Biochemist: The target is an archaeal hemerythrin-like domain-containing protein.

Target sequence: MVDPIEIIKKEHQIIQKYISELDEMTYSVSVNVRDLSFMFKEVFRFLEQHEKKEELLFEALSDGGYEIAIEQVKFEHGDIKEKRDIVLKAINKGDEGEIKGVLHIECAELVDRIKAHILAEEGAMDKIRWDKVDKDTVEKIELLQIVPSRKLL

Starting minibinder: QEKEEKLKELRRKVIRKIRKKALSKVKREIKKGGNPKDVREEARKYLKEAIDKAHEEFAKLKKKQ

Folding the sequences together gives this model.
């Protein structure tokens, strides 16, 4: 069976790369609103796929007695979505001046929050060795059919 | 190419410092009882102006290369 913890960890690497690219766009002399909107939406489409299966995996591990703070993980996913919506709202308005301001405050805060969130999840996952997970928990997780999220660009 | 990459890195450092200074002020003003919407809006206006000015200075440096 493919190691689902390894799948999540690899996706964290992809997310780190995506949010670094998004952050780099904020340093540009001018903002291409169309490119920003596309990149922002595609990054968060990938993140949503990731979060859905991550919550399923973490809930099954937590139910199996493994040390995963599943309720805190869900809370943080909701907080990230709330912050995303603030930035996306500004992007959709299309006012370049307002967008630049939001990129330097709210978007920077969002990037930092996602990085910190990933580090906390990596810390929890590092305590779990997939080859040591009990058979009942493995069987439940296999039914979830966890596969890699569809990559963007 | 190496000089151009060093200039981009300097730009990132300057902009990041400007962002951090503004964000610290936002946190202080909200903690003092400032209206979060007003404080953030003033910070966004300041940042737009300061960063636009920084870009102008870096454009001058790039042309000297």
């Amino acid at each position: 069976m493919v190691d689902p913890i390894e799948i999540i960890k690899k996706e964290h690497q992809i997310i780190q790369k995506y949010i670094s690219e998004l952050d780099e766009m904020t340093y540009s002399v001018s903002v291409n609103v169309r490119d920003l909107s596309f990149m922002f939406k595609e990054v968060f489409r990938f993140l949503e796929q990731h979060e859905k299966k991550e919550e399923l995996l973490f809930e099954a591990l937590s139910d199996g007695g493994y040390e995963i703070a599943i309720e805190q993980v869900k809370f943080e996913h909701g907080d990230i979505k709330e912050k995303r919506d603030i930035v996306l709202k500004a992007i959709n308005k299309g006012d370049e001046g307002e967008i630049k301001g939001v990129l330097h405050i709210e978007c920077a805060e969002l990037v930092d929050r996602i990085k910190a969130h990933i580090l906390a999840e990596e810390g929890a996952m590092d305590k779990i060795r997939w080859d040591k997970v009990d058979k009942d928990t493995v069987e439940k997780i296999e039914l979830l059919q966890i596969v890699p999220s569809r990559k963007l660009l | 190419q190496e000089k151009e990459e060093k200039l981009k890195e300097l730009r990132r450092k300057v902009i990041r410092k400007i962002r951090k200074k503004a964000l610290s002020k936002v946190k202080r003003e909200i903690k003092k009882g400032g209206n979060p919407k007003d404080v953030r809006e003033e910070a966004r206006k300041y940042l737009k102006e300061a960063i636009d000015k920084a870009h102008e200075e870096f454009a001058k440096l790039k042309k000297k290369q």

Structural biologist: Every structure and effect on binding here is a computed prediction, with no laboratory measurement behind it.

Biochemist: Estimate whether changing the binder's R to S at position 40 and D to P at position 52 improves, impairs or maintains binding.

Structural biologist: It likely impairs it. Both positions lie in the second helix, which proline could disrupt. Neither the starting design nor the variant docks convincingly, so contacts offer no explanation.

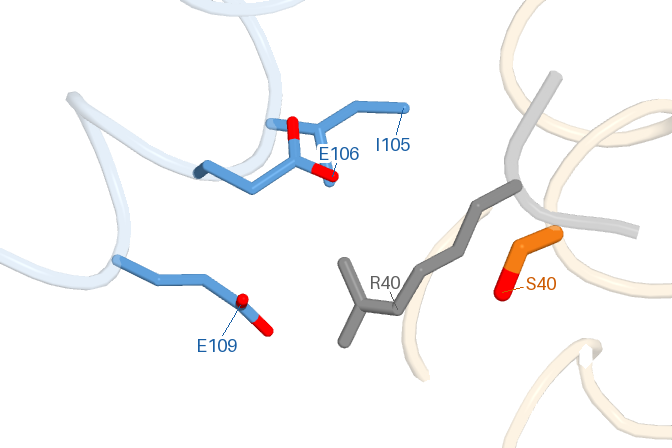
R to S at position 40 near target I105, E106 and E109, with the old side chain gray, the new one orange and target residues blue. Throughout, dashed lines are the polar contacts of just the one model drawn; the text follows the consensus of the predictions, so the two can differ.

Biochemist: True or false: R to S at position 19, with R to K at position 40, leaves binding about equal.

Structural biologist: False; predicted binding is worse. The first helix loses a long, positive side chain while the second keeps its charge, but the binder's placement remains uncertain.

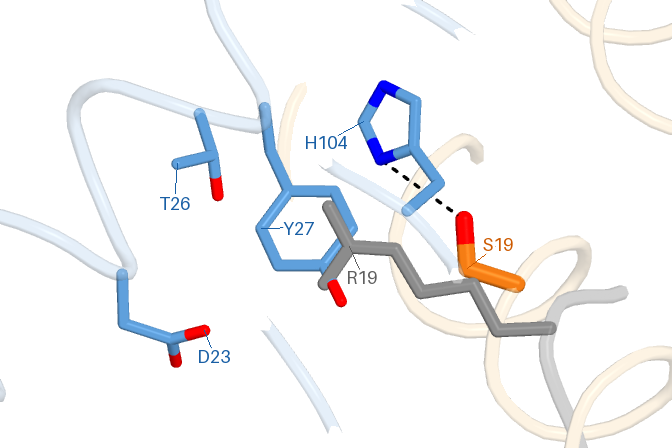
R to S at position 19, with target D23, T26, Y27 and H104.

Biochemist: Would you expect R to W at position 19 and V to I at position 26 to help?

Structural biologist: No, they should hinder engagement. Both add nonpolar bulk to the first helix, and no reliable binding arrangement emerges.

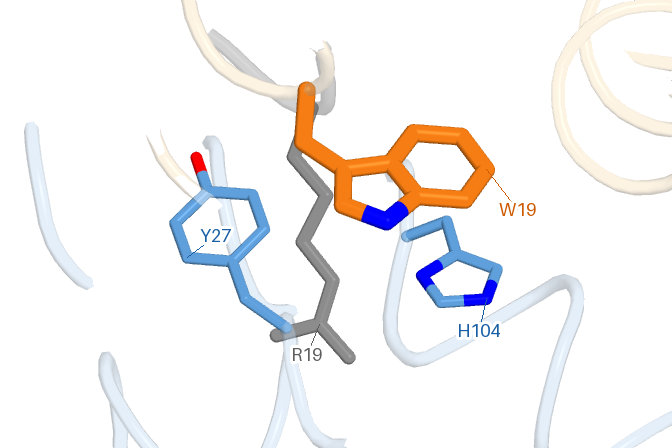
R to W at position 19 near target Y27 and H104, with the old binder superposed on the new pose.

Biochemist: Estimate the effect of R to S at position 16 and I to F at position 51.

Structural biologist: They likely impair binding. The first helix loses a charge and the second gains an aromatic ring, but without a trustworthy complex I cannot say which matters.

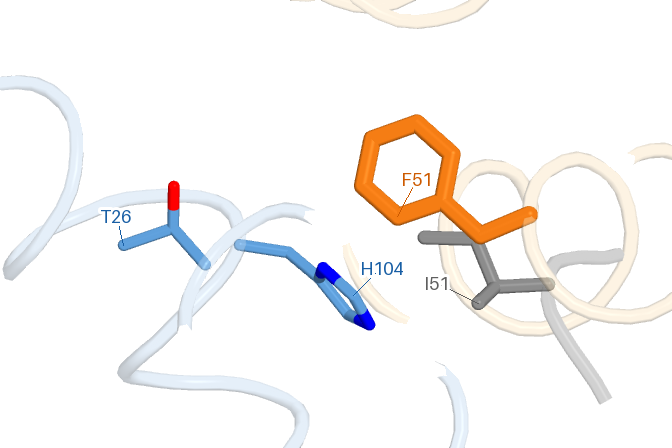
I to F at position 51, with target T26 and H104.

Biochemist: True or false: R to L at position 19, with A to M at position 43, makes little difference.

Structural biologist: False; the variant is predicted to bind worse and still has no settled position. Replacing binder R19 with a small, aromatic or aliphatic residue has accompanied a decline each time, though always alongside another substitution. The starting design remains the parent sequence.

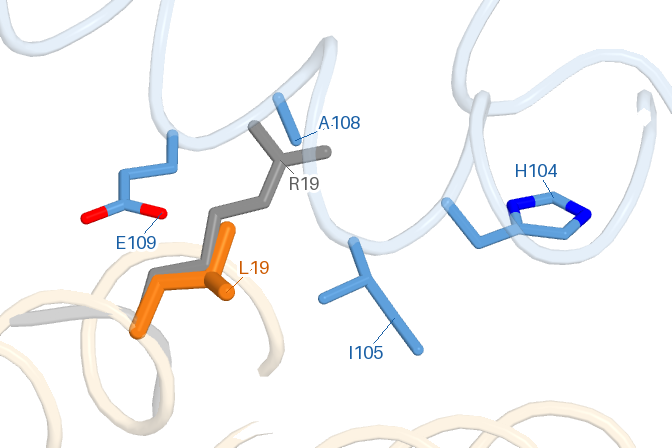
R to L at position 19 near target H104, I105, A108 and E109, with the old binder overlaid on the new pose.

Biochemist: Would you expect K to E at position 37 and I to V at position 51 to help?

Structural biologist: Yes, they should help, and this becomes the parent sequence. The binder now docks convincingly, with V51 in its second helix resting against target H104. Binder E37 makes no lasting target contact. The smaller valine may fit better, or the charge reversal may benefit a very positive binder; this step cannot separate them.

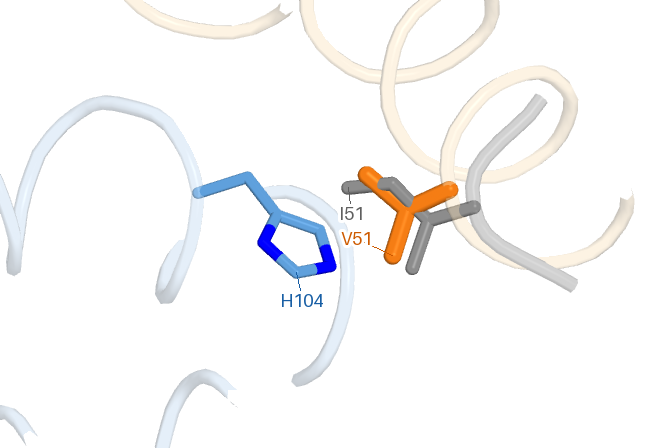
I to V at position 51, with target H104.

Biochemist: Estimate the effect of R to I at position 11 and L to R at position 47.

Structural biologist: They likely impair binding severely, and the defined docking disappears. In the parent sequence, binder R11 only grazes target Y27 and V29, whereas binder L47 lies against target H104 and I105. Putting a long, charged residue on that partly greasy patch is the more plausible cause.

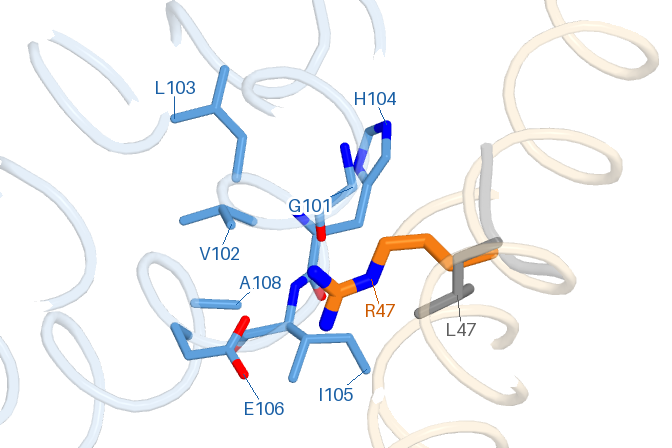
L to R at position 47 amid target G101, H104, I105 and their neighbors, with the variant superposed on the earlier pose.

Biochemist: True or false: R to Q at position 11, with I to M at position 15, leaves binding about equal.

Structural biologist: False; predicted binding is worse, and the placement again becomes uncertain. Binder I15 leans on target Y27 in the parent sequence. Flexible methionine may support that ring less well, although losing binder R11 could also matter.

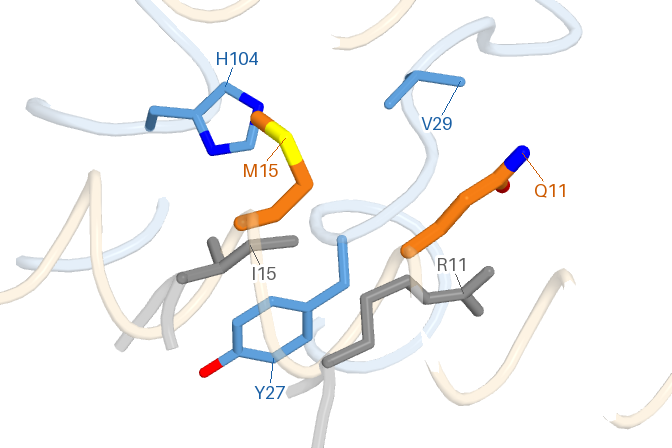
I to M at position 15 and R to Q at position 11, with target Y27, V29 and H104.

Biochemist: Would you expect R to H at position 12 and A to G at position 22 to help?

Structural biologist: Yes, they should help greatly, and both are kept. In the first helix, H12 retains arginine's contact with target Y27 but gives up its salt bridge to target E24. Position 22 has no persistent target contact either way. Elsewhere, binder R16 now meets target Y27 and binder K48 meets target K100. The binder may sit better overall, but the local contacts do not explain so large a gain.

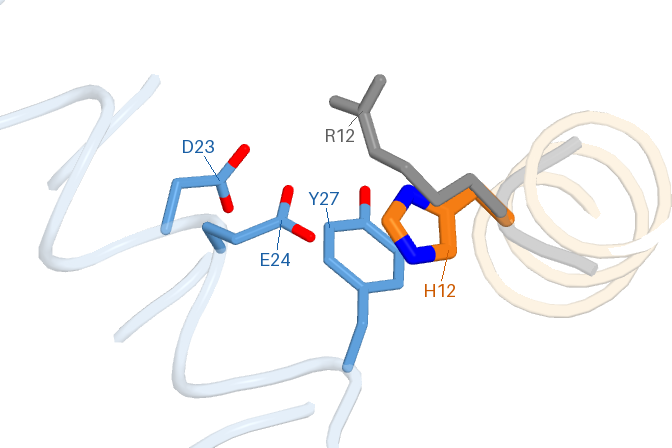
R to H at position 12, with target D23, E24 and Y27.

Biochemist: Estimate the effect of L to Q at position 23 and L to A at position 47.

Structural biologist: They likely improve binding, giving a new parent sequence. Binder Q23 keeps leucine's contact with target E109, adds target I105, and hydrogen-bonds to the backbone of target H104, which a leucine side chain cannot do. Binder A47 still touches target H104 and I105. Its small size may let the helices approach more closely: binder K20 gains a salt bridge to target D112, while binder R40 and A43 reach target E106 and I105, respectively. The credit belongs to the pair.

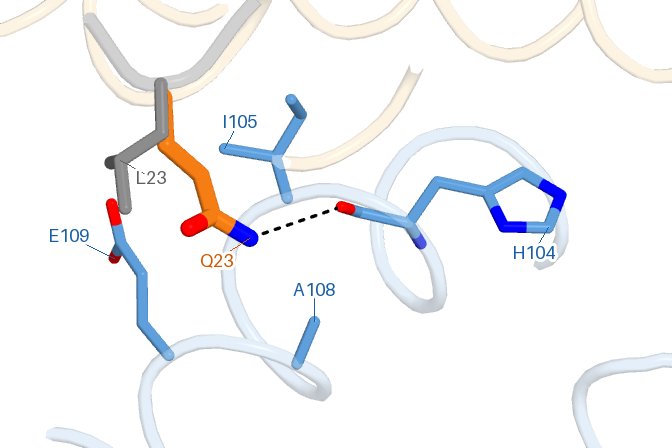
L to Q at position 23, with target H104, I105, A108 and E109.

Biochemist: True or false: H to R at position 12, with Q to L at position 65, leaves binding about equal.

Structural biologist: True, about equal in the prediction, so the parent sequence stays. Binder R12 still touches target Y27 and regains the bridge to target E24, but binder K8 loses its own bridge there, and binder R11 loses its hydrogen bond to the target's Y27 backbone. The terminal residue stays off the interface. This suggests histidine itself is not essential.

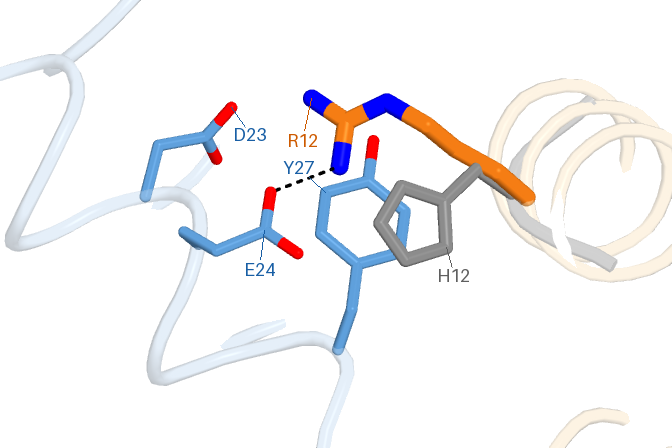
H to R at position 12, with target D23, E24 and Y27.

Biochemist: Would you expect H to K at position 12 and A to Y at position 43 to help?

Structural biologist: No, predicted engagement seems unaffected, and neither is kept. Binder K12 touches target Y27 and takes over the bridge to target E24 from binder K8, apparently an even trade. Binder Y43 only brushes target I105, despite being larger than alanine, while binder R44 gains contact with target E106.

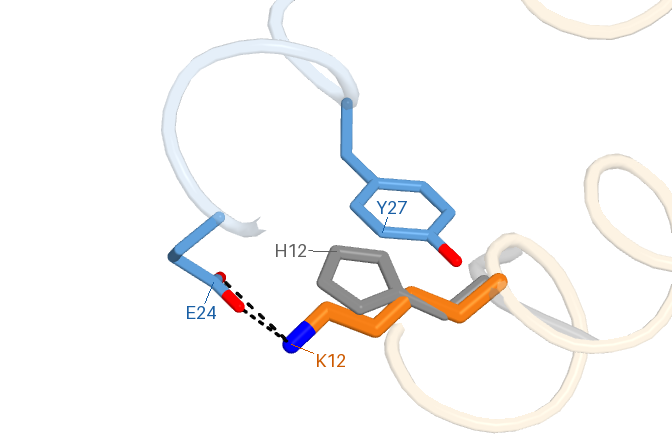
H to K at position 12, with target E24 and Y27.

Biochemist: Estimate the effect of K to I at position 8 and A to G at position 43.

Structural biologist: They likely maintain binding, and the parent sequence stands. Binder I8 cannot bridge to target E24, binder G43 scarcely reaches target I105, and binder R11 loses its backbone hydrogen bond. These contacts therefore seem dispensable.

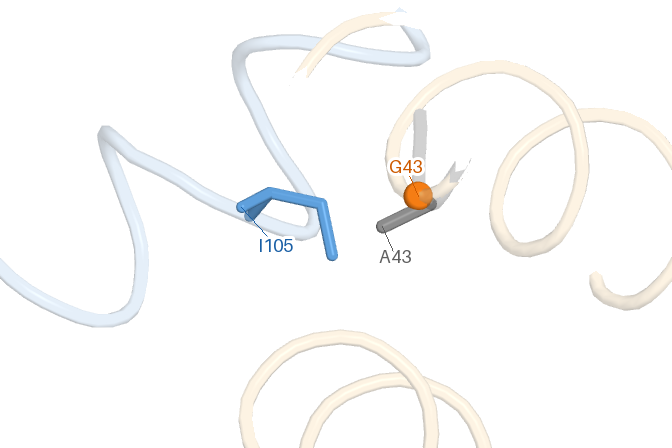
A to G at position 43, with target I105.

Biochemist: True or false: R to E at position 16, with Q to F at position 23, makes little difference.

Structural biologist: False; predicted binding is worse. Binder E16 keeps contact with target Y27 and adds a hydrogen bond to it, but brings negative charge close to target D23. Binder F23 lies against target I105, A108 and E109, yet cannot make glutamine's hydrogen bond to the target backbone. Binder K20 also loses its bridge to target D112. Repulsion and lost polar contacts could both contribute.

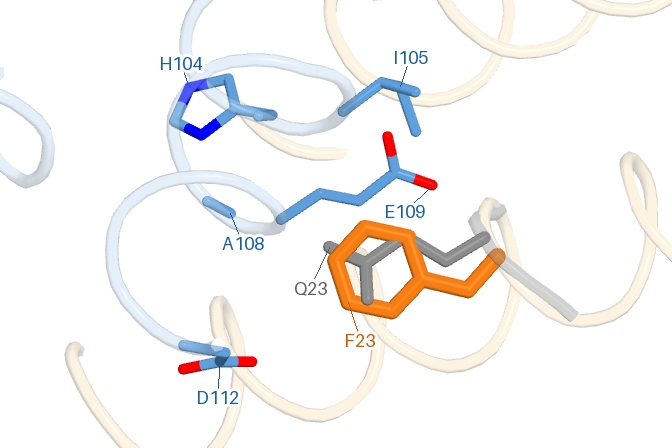
Q to F at position 23, with target H104, I105, A108, E109 and D112.

Biochemist: Would you expect I to V at position 15 and A to M at position 47 to help?

Structural biologist: No, they should hinder engagement severely. Binder V15 still touches target Y27, and binder M47 still touches target H104 and I105. However, binder Q23 loses its backbone hydrogen bond and its contact with target I105, and binder R40 no longer rests against target E106. Methionine may wedge the surfaces apart, though the shorter valine could share the blame.

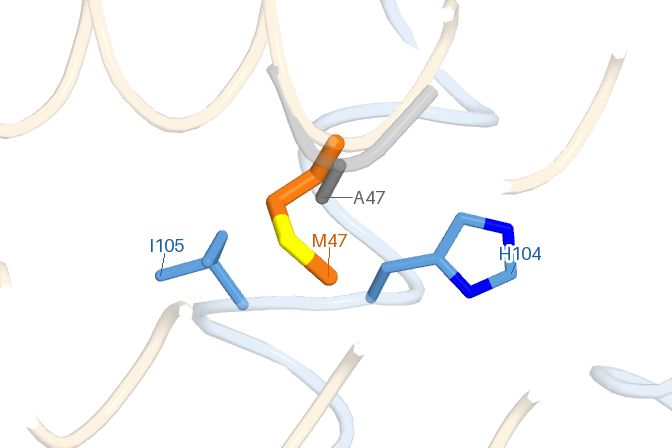
A to M at position 47, with target H104 and I105.

Biochemist: Estimate the effect of I to M at position 15 and K to Y at position 48.

Structural biologist: They likely impair binding. Binder M15 stays against target Y27, and binder Y48 covers target G97 and K100 as lysine does. Yet binder Q23 slips off target I105, and binder A47 off target H104. Altered shapes at these positions may disturb the fit between them.

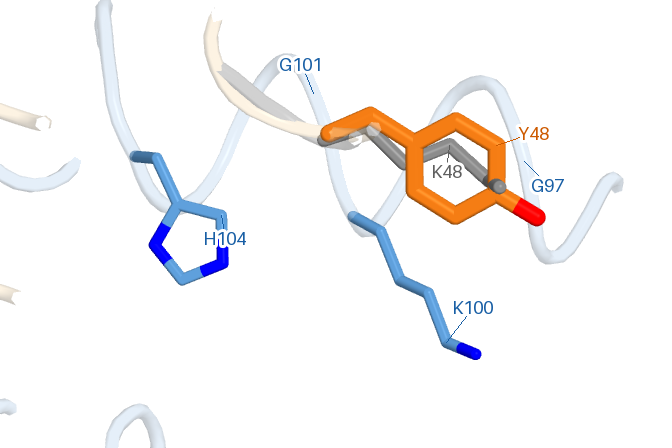
K to Y at position 48, with target G97, K100, G101 and H104.

Biochemist: True or false: R to F at position 44, with H to F at position 55, leaves binding about equal.

Structural biologist: False; the variant is predicted to bind worse, although both rings touch more of the target. Binder F44 spreads across target E98, G101, V102, I105 and E106 but forfeits arginine's salt bridge to E106. Binder F55 extends from target V29 to Y27 and S28. Meanwhile, binder Q23 shifts its backbone hydrogen bond from target H104 to I105, binder R19 loses its bond to the target's T26 backbone, and binder K20 loses its bridge. The extra packing apparently does not repay these losses.

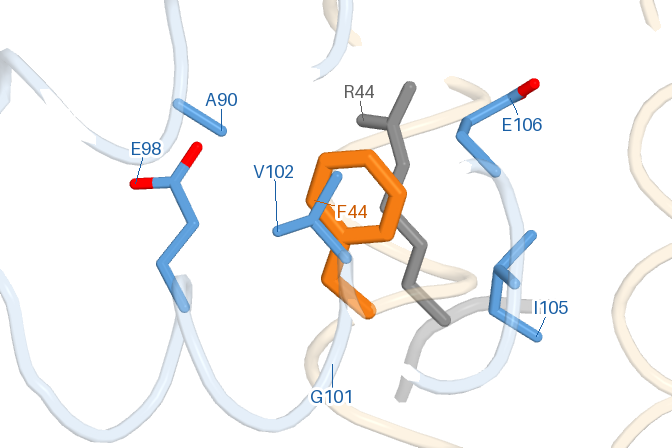
R to F at position 44, with target E98, G101, V102, I105 and E106.

Biochemist: Would you expect R to N at position 44 and A to F at position 47 to help?

Structural biologist: No, they should hinder engagement. Binder N44 offers target E106 a neutral hydrogen bond in place of a salt bridge, and binder F47 touches target I105 but no longer H104. Binder Q23 loses its backbone bond, and binder K27 replaces R40 in bridging to target E109. Bulk at position 47 may again be shifting the binder.

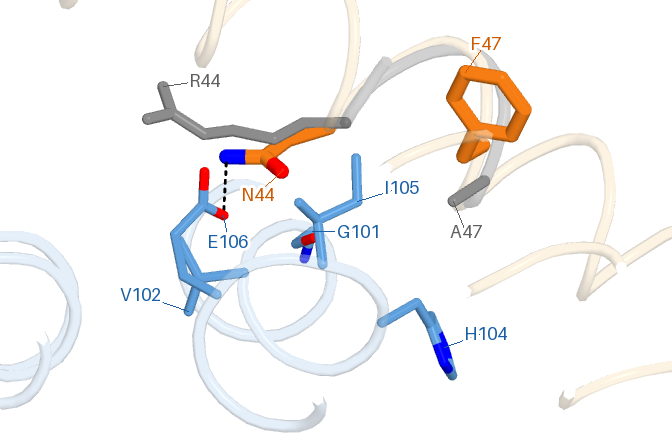
R to N at position 44 and A to F at position 47, with target G101, V102, H104, I105 and E106.

Biochemist: Estimate the effect of R to K at position 40 and A to E at position 47.

Structural biologist: They likely impair binding severely. Binder R40 bridges to target E106 and E109, whereas K40 only skims E106 despite carrying the same charge. Binder E47 loses target H104 and sets a carboxylate against nonpolar target I105, which is probably costly. Binder Q23 also loses its hold on both residues.

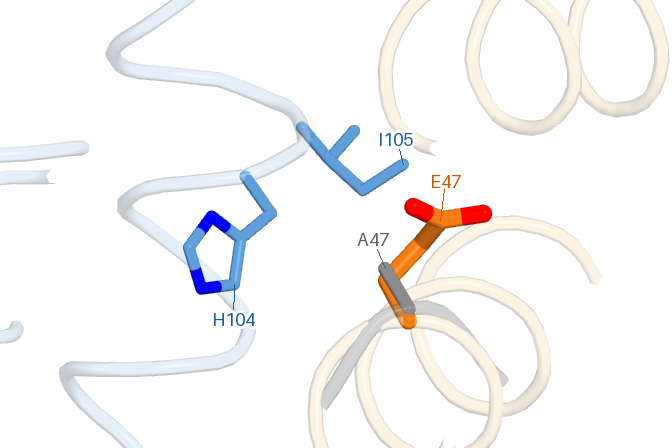
A to E at position 47, with target H104 and I105.

Biochemist: Which design comes out best overall?

Structural biologist: The parent sequence from step 10, which has a confidently modelled interface and far better predicted binding than the start. It carries R to H at position 12, A to G at 22, L to Q at 23, K to E at 37, L to A at 47 and I to V at 51.

Its sequence is: QEKEEKLKELRHKVIRKIRKKGQSKVKREIKKGGNPEDVREEARKYAKEAVDKAHEEFAKLKKKQ

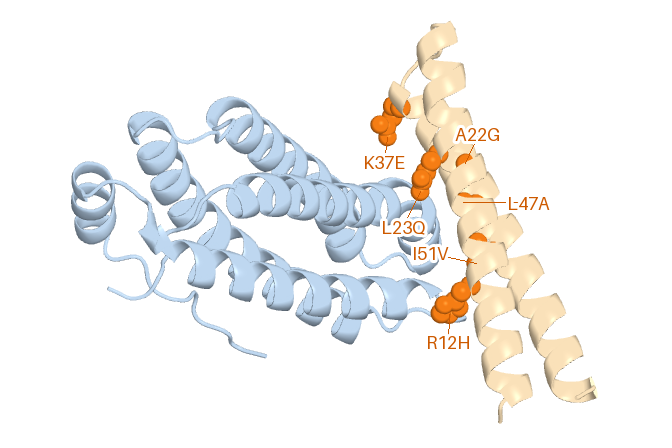
The whole final complex, with the target pale blue, the binder pale orange and side chains that differ from the start as orange spheres.

Biochemist: What does this target want from a binder?

Structural biologist: The predictions favor a close fit around target H104 and I105, with binder alanine at 47, valine at 51 and glutamine at 23 to reach the target backbone. Binder I15 and R16 lie against target Y27. Binder R19 links both regions, hydrogen-bonding to target T26, Y27 and H104 and bridging to target D23.

Around this center they favor complementary charges: binder K20 for target D112, binder R40 and R44 for the acidic patch at target E106 and E109, and binder D52 for target K100. Binder positions 8, 12 and 43 appear tolerant.

Since substitutions come in pairs, individual preferences remain inferences. Still, the predictions favor avoiding bulk or charge at binder position 47, an acid near target D23, and aromatic replacements that trade away salt bridges or hydrogen bonds for more packing.